# Minibinder variants against a bacterial hemerythrin-like domain-containing protein

The target is a hemerythrin-like domain-containing protein from bacteria.

Target sequence: MANINTYMTQHHRSCDHLLVEAEGPLAEGNWTAFSQAWSQFEAETLHHFDLEEDILFPAFEAQTGMTSGPTMVMRQEHAQVRSLFEQMQQAISEQATERAMGIVESTMLLIQQHNMKEEQILYPMSDAHLANSEEIVAQMDAKPNNAAS

Starting binder sequence: SNKEEILELLKQILEFLKEMVKEFLDKDLGFIAEKLFDEVIKALEKGDKDSLDYAIKVLSIIEEMVKNQPPSLYRDFHIGIIKFMKKSLEELK

All structures here come from computer models, and the effects on binding are predicted from them rather than measured.

## Phe84 to His

On binder helix 4, Phe84 rests against the target's Thr64, Met66, Met125 and His129. What happens with histidine in its place?

The result is a large predicted loss, so the starting design remains the template, the best design so far on which each variant is built. The variant has no reliable bound arrangement. A polar ring probably suits the two methionines poorly.

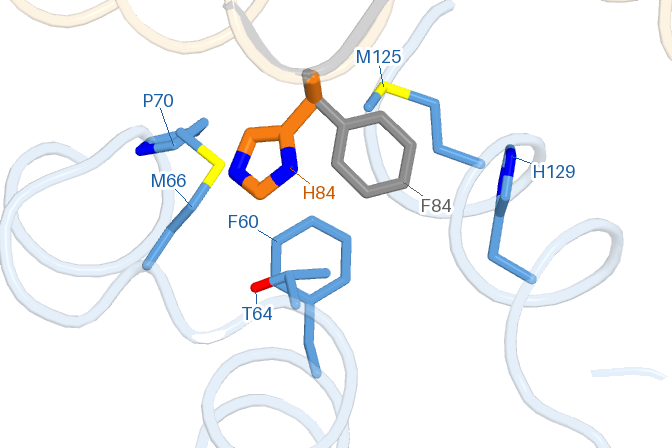
Phe84 to His, overlaid on the template's pose near target Thr64, Met66, Met125 and His129, with the old side chain gray, the new one orange and target residues blue. Dashes in these pictures mark polar contacts in a single prediction; the text follows the consensus of the predictions, so the two can differ.

## Phe84 to Met

How does methionine fare in place of Phe84, facing that same patch?

Computed binding goes down sharply, and the model again cannot place the binder with confidence. Being nonpolar is apparently not enough: a flexible chain may lack the defined shape this spot needs.

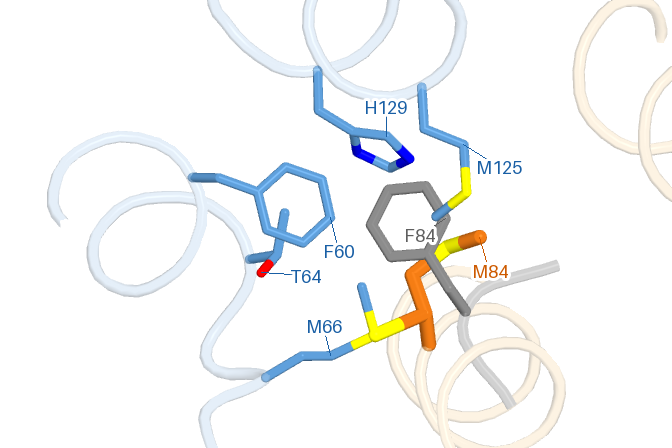
Phe84 to Met beside target Phe60, Thr64, Met66, Met125 and His129.

## Leu73 to Gln and Ile81 to Leu

Also on helix 4, Leu73 meets target Val73 and Gln76, while Ile81 meets target Pro70, Ile121 and Met125. What if they become glutamine and leucine, respectively?

The pair comes out far behind in the prediction, with no trustworthy pose to inspect. Added polarity at 73 or altered branching at 81 could spoil the packing, but their effects cannot be separated.

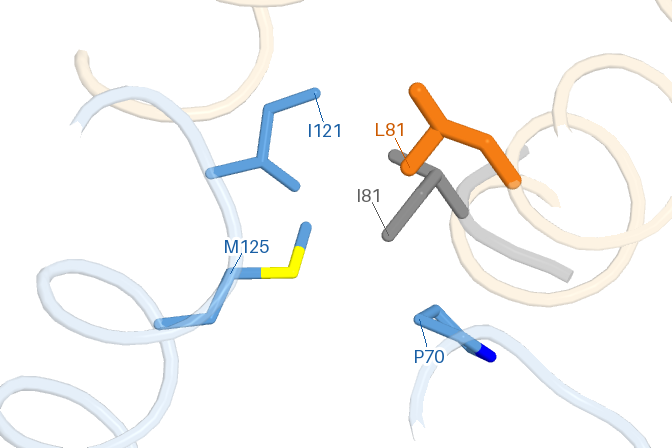
Ile81 to Leu with target Pro70, Ile121 and Met125.

## Leu10 to Tyr

Leu10, on binder helix 1, makes no consistent contact with the target. Does tyrosine there change anything?

It is predicted to boost binding greatly, and this variant becomes the template. Tyr10 forms a hydrogen bond with target His129. Its long, rigid ring likely carries the hydroxyl to a partner that leucine could neither reach nor bond with.

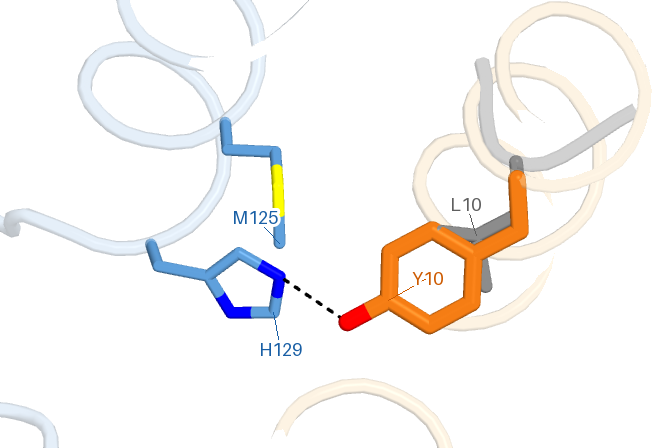
Leu10 to Tyr near target Met125 and His129.

## Phe84 to Arg

In the new template, Phe84 lies against target Thr64, Met125 and His129. What does arginine do in that position?

The predicted effect is strongly negative, and Phe84 stays. No dependable pose emerges, plausibly because burying a charge in a largely nonpolar patch is costly.

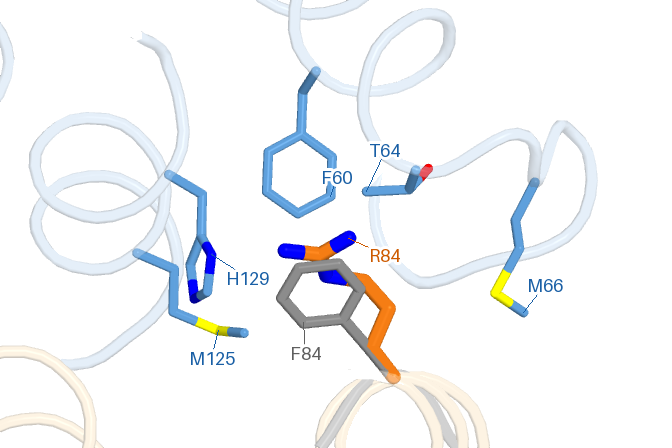
Phe84 to Arg, overlaid on the template's pose among target Phe60, Thr64, Met66, Met125 and His129.

## Asn2 to Tyr and Ile6 to Leu

Early in helix 1, Asn2 grazes target Ala128 and Ile6 leans on target His129. What comes of putting tyrosine at 2 and leucine at 6?

Computed binding is essentially unchanged, and neither mutation is kept. Tyr2 hydrogen-bonds to the backbone of Ala128, while Leu6 preserves the His129 contact. A bond at the edge of the interface may do little more than replace one with water.

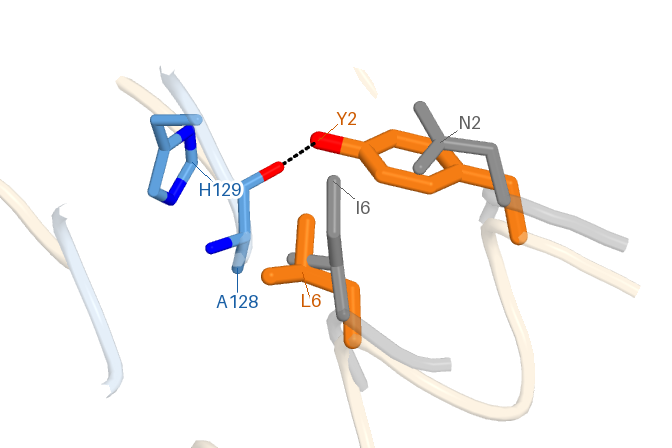
Asn2 to Tyr and Ile6 to Leu beside target Ala128 and His129.

## Ile6 to Thr

Suppose Ile6, still against target His129, becomes threonine. How does that compare?

This is a predicted loss, so isoleucine remains. Thr6 only brushes His129, which suggests that the smaller, more polar side chain covers the ring less well.

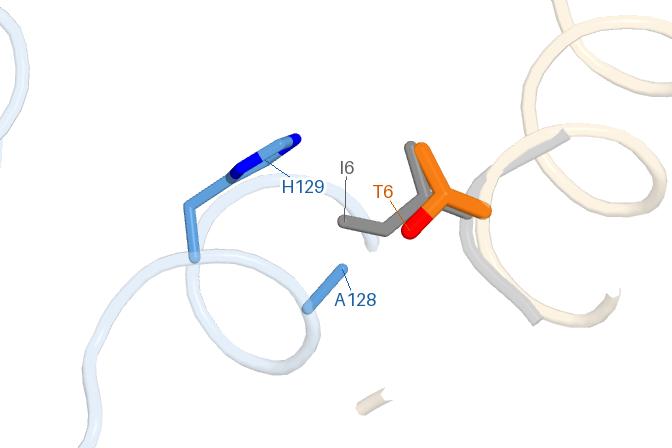
Ile6 to Thr with target Ala128 and His129.

## Leu73 to Tyr and Phe84 to Tyr

Binder Leu73 touches target Val73 and Gln76, and Phe84 touches target Thr64, Met125 and His129. What if both become tyrosine?

The variant comes out behind in the prediction and is set aside. Yet the old contacts survive: Tyr73 adds target Glu77 and Gln80, hydrogen-bonding to the latter, and Tyr84 adds target Met66. The contacts do not explain the loss. Burying a hydroxyl at 84 might be costly, but neither mutation is tested alone.

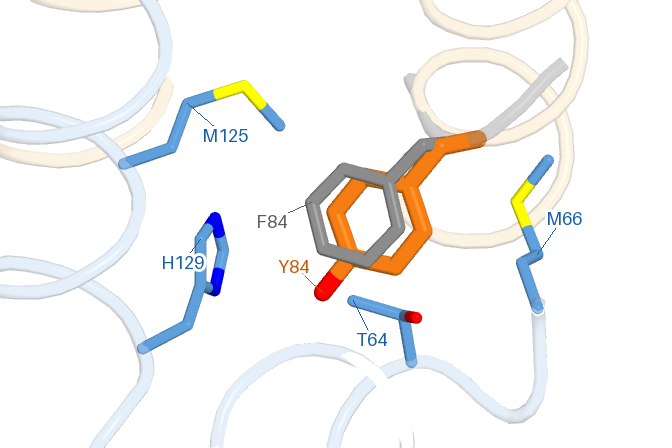
Phe84 to Tyr among target Thr64, Met66, Met125 and His129.

## Ile6 to Glu and Phe77 to Gln

Ile6 contacts target His129, while Phe77 on binder helix 4 nestles among target Pro70, Val73, Met74, Lys117 and Ile121. Where do glutamate at 6 and glutamine at 77 leave the design?

Together they are predicted to diminish binding severely, and the binder's placement becomes uncertain. Removing an aromatic ring from such greasy surroundings is a plausible cause, though the charge at 6 may contribute.

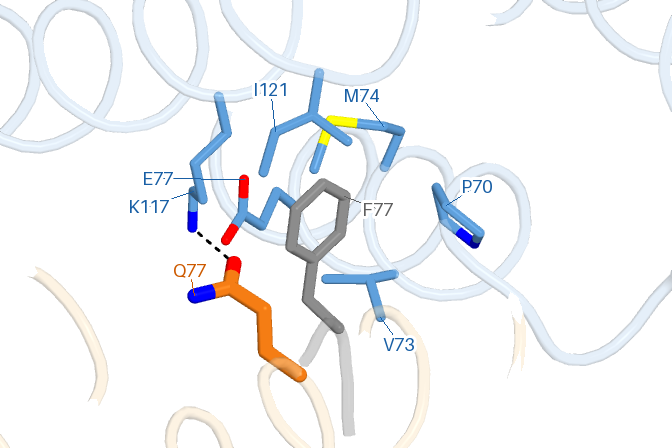
Phe77 to Gln with target Pro70, Val73, Met74, Glu77, Lys117 and Ile121.

## Tyr10 to Ser

Binder Tyr10 hydrogen-bonds to target His129. What happens with serine, which also carries a hydroxyl?

Computed binding goes down steeply, so Tyr10 stays. Ser10 has no lasting contact with the target. As with leucine, the likely problem is that no bonding group reaches His129.

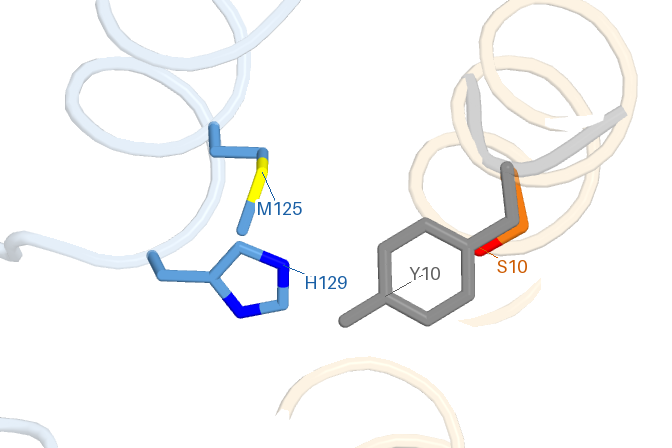
Tyr10 to Ser near target Met125 and His129.

## Leu17 to His

Leu17, on helix 1, makes only glancing contact with target Ile121. How does the design respond to histidine here?

It suffers a large predicted loss. His17 no longer engages the target, but so light a contact hardly accounts for the drop. Leucine may also support the binder's own helix packing.

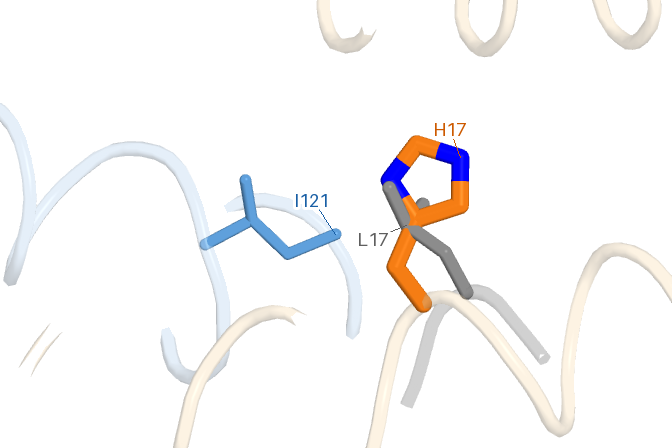
Leu17 to His next to target Ile121.

## Ile13 to Leu

Ile13, on helix 1, sits against target Ile121 and Met125. Does switching to its isomer leucine matter?

It does: the predicted effect is strongly negative, and Ile13 is retained. Leu13 keeps Met125 but loses Ile121. Isoleucine branches at the beta carbon, next to the backbone, and moving that branch outward probably disrupts the fit.

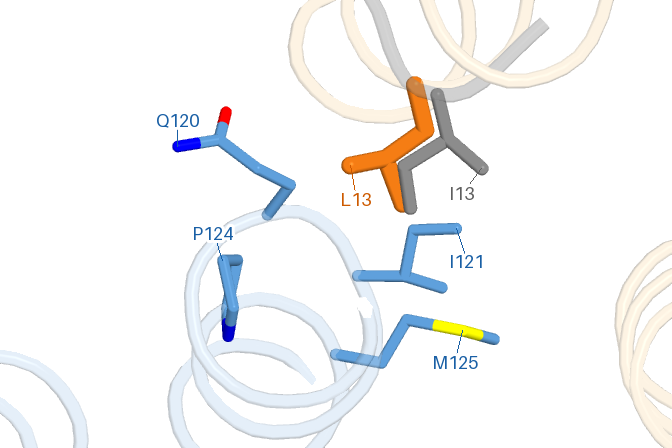
Ile13 to Leu with target Gln120, Ile121, Pro124 and Met125.

## Phe84 to Ile

The template's Phe84 still contacts target Thr64, Met125 and His129. What about isoleucine there?

Computed binding goes up, making this the new template. Ile84 keeps Thr64 and Met125, gives up His129 and picks up target Phe60, Met66 and Pro70. Elsewhere, binder Tyr10 now rests on Met125, and binder Ile6 leaves His129.

A compact, nonpolar side chain with few conformations seems to fit this patch best. That would also account for the results with flexible methionine and the more polar replacements.

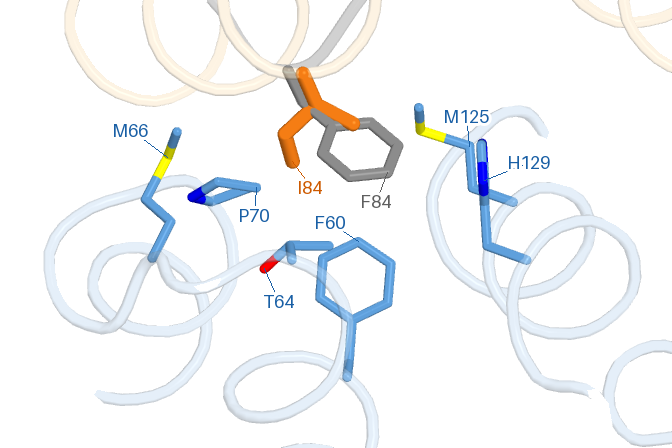
Phe84 to Ile among target Phe60, Thr64, Met66, Pro70, Met125 and His129.

## Ile6 to Leu

Binder Ile6 now has no regular partner on the target. What does leucine do here on its own?

The prediction is about level, and the template stands. Leu6 lightly touches target Ala128 and His129, while binder Tyr10 loses its contact with target Met125. These small shifts may cancel or simply matter little.

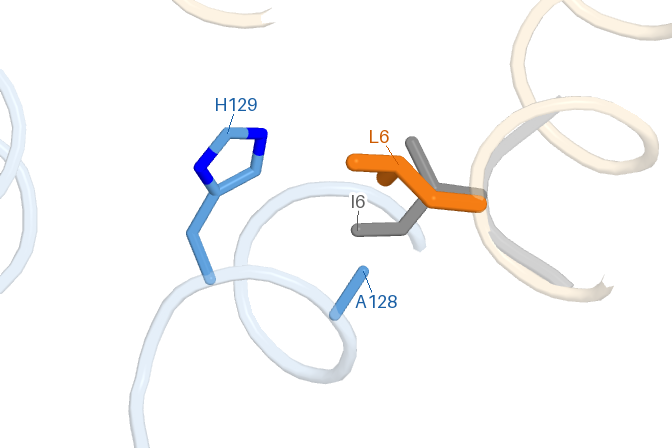
Ile6 to Leu beside target Ala128 and His129.

## Ile13 to Val

Valine is one carbon shorter than isoleucine. How does it fare in place of Ile13, against target Ile121 and Met125?

Computed binding holds roughly steady, and the mutation is not carried forward. Val13 keeps Ile121 and loses Met125, which binder Leu9 now contacts. Set beside the leucine result, this suggests that beta branching and contact with Ile121 matter more than the extra carbon.

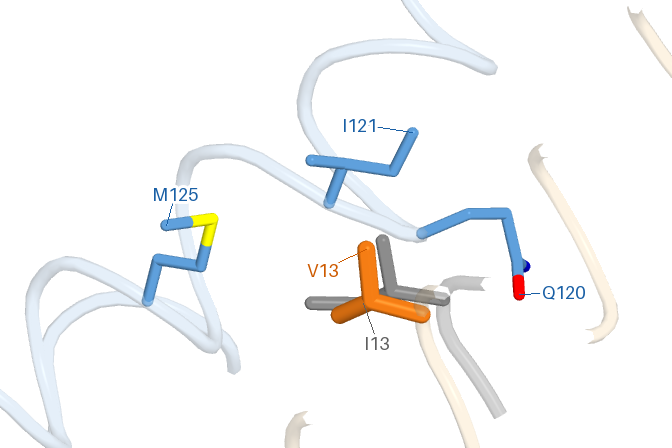
Ile13 to Val with target Gln120, Ile121 and Met125.

## Phe16 to Lys and Tyr74 to Asp

Phe16 on helix 1 covers target Met116, Lys117, Gln120 and Ile121, while Tyr74 on helix 4 skims target Gln113 and Lys117. What follows from lysine at 16 and aspartate at 74?

The pair gives a predicted gain, and both mutations join the template. Lys16 retains only Gln120. Asp74 forms a salt bridge with Lys117, although it also lies near the target's negatively charged Glu77. Along helix 1, Leu9 moves from target Pro124 to Ala128, Ile13 picks up Pro124, and Met20 gains target Met116.

The salt bridge and the rearranged packing may outweigh the lost ring, but neither mutation can be credited alone.

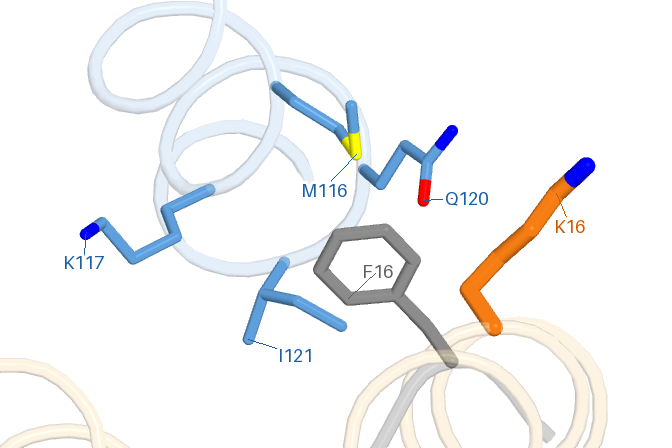
Phe16 to Lys near target Met116, Lys117, Gln120 and Ile121.

## The resulting design

The best design of the series combines Leu10 to Tyr, Phe16 to Lys, Tyr74 to Asp and Phe84 to Ile. It comes out far ahead of the start in the prediction, and its interface is modelled with confidence.

Final binder sequence: SNKEEILELYKQILEKLKEMVKEFLDKDLGFIAEKLFDEVIKALEKGDKDSLDYAIKVLSIIEEMVKNQPPSLDRDFHIGIIKIMKKSLEELK

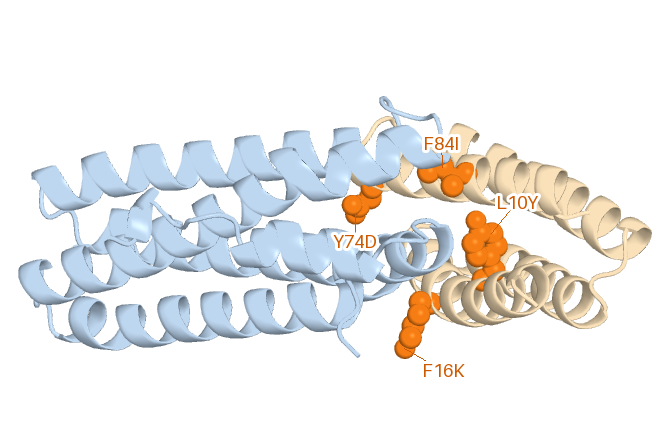
The whole final complex, with the target pale blue, the binder pale orange and the side chains that differ from the start as orange spheres.

## What this target wants from a binder

The predictions favor a mostly nonpolar face, formed by binder helices 1 and 4, laid over target Pro70, Ile121 and Met125. On helix 4, Leu73, Phe77, Ile81 and Ile84 make a hydrophobic stripe. The evidence is clearest at 84, where isoleucine leads phenylalanine, and histidine, methionine and arginine trail far behind. Support for the other three comes only from their contacts and from paired mutations.

On helix 1, the predictions favor a beta-branched residue at 13, either isoleucine or valine, and leucine over histidine at 17, with Leu9 and Met20 extending the packing. Position 6 accepts isoleucine or leucine, while threonine does less well.

Polar contacts border this face. Tyr10, reaching target His129, brings the largest predicted gain, and Lys87 hydrogen-bonds to the backbone of target Thr64. Asp74, opposite target Lys117, is favored in combination with Lys16.

The predictions argue against polar or charged groups in the hydrophobic stripe, a short side chain at 10 and leucine at 13. They also caution against judging by contacts alone, since an added hydrogen bond can accompany unchanged or even weaker computed binding.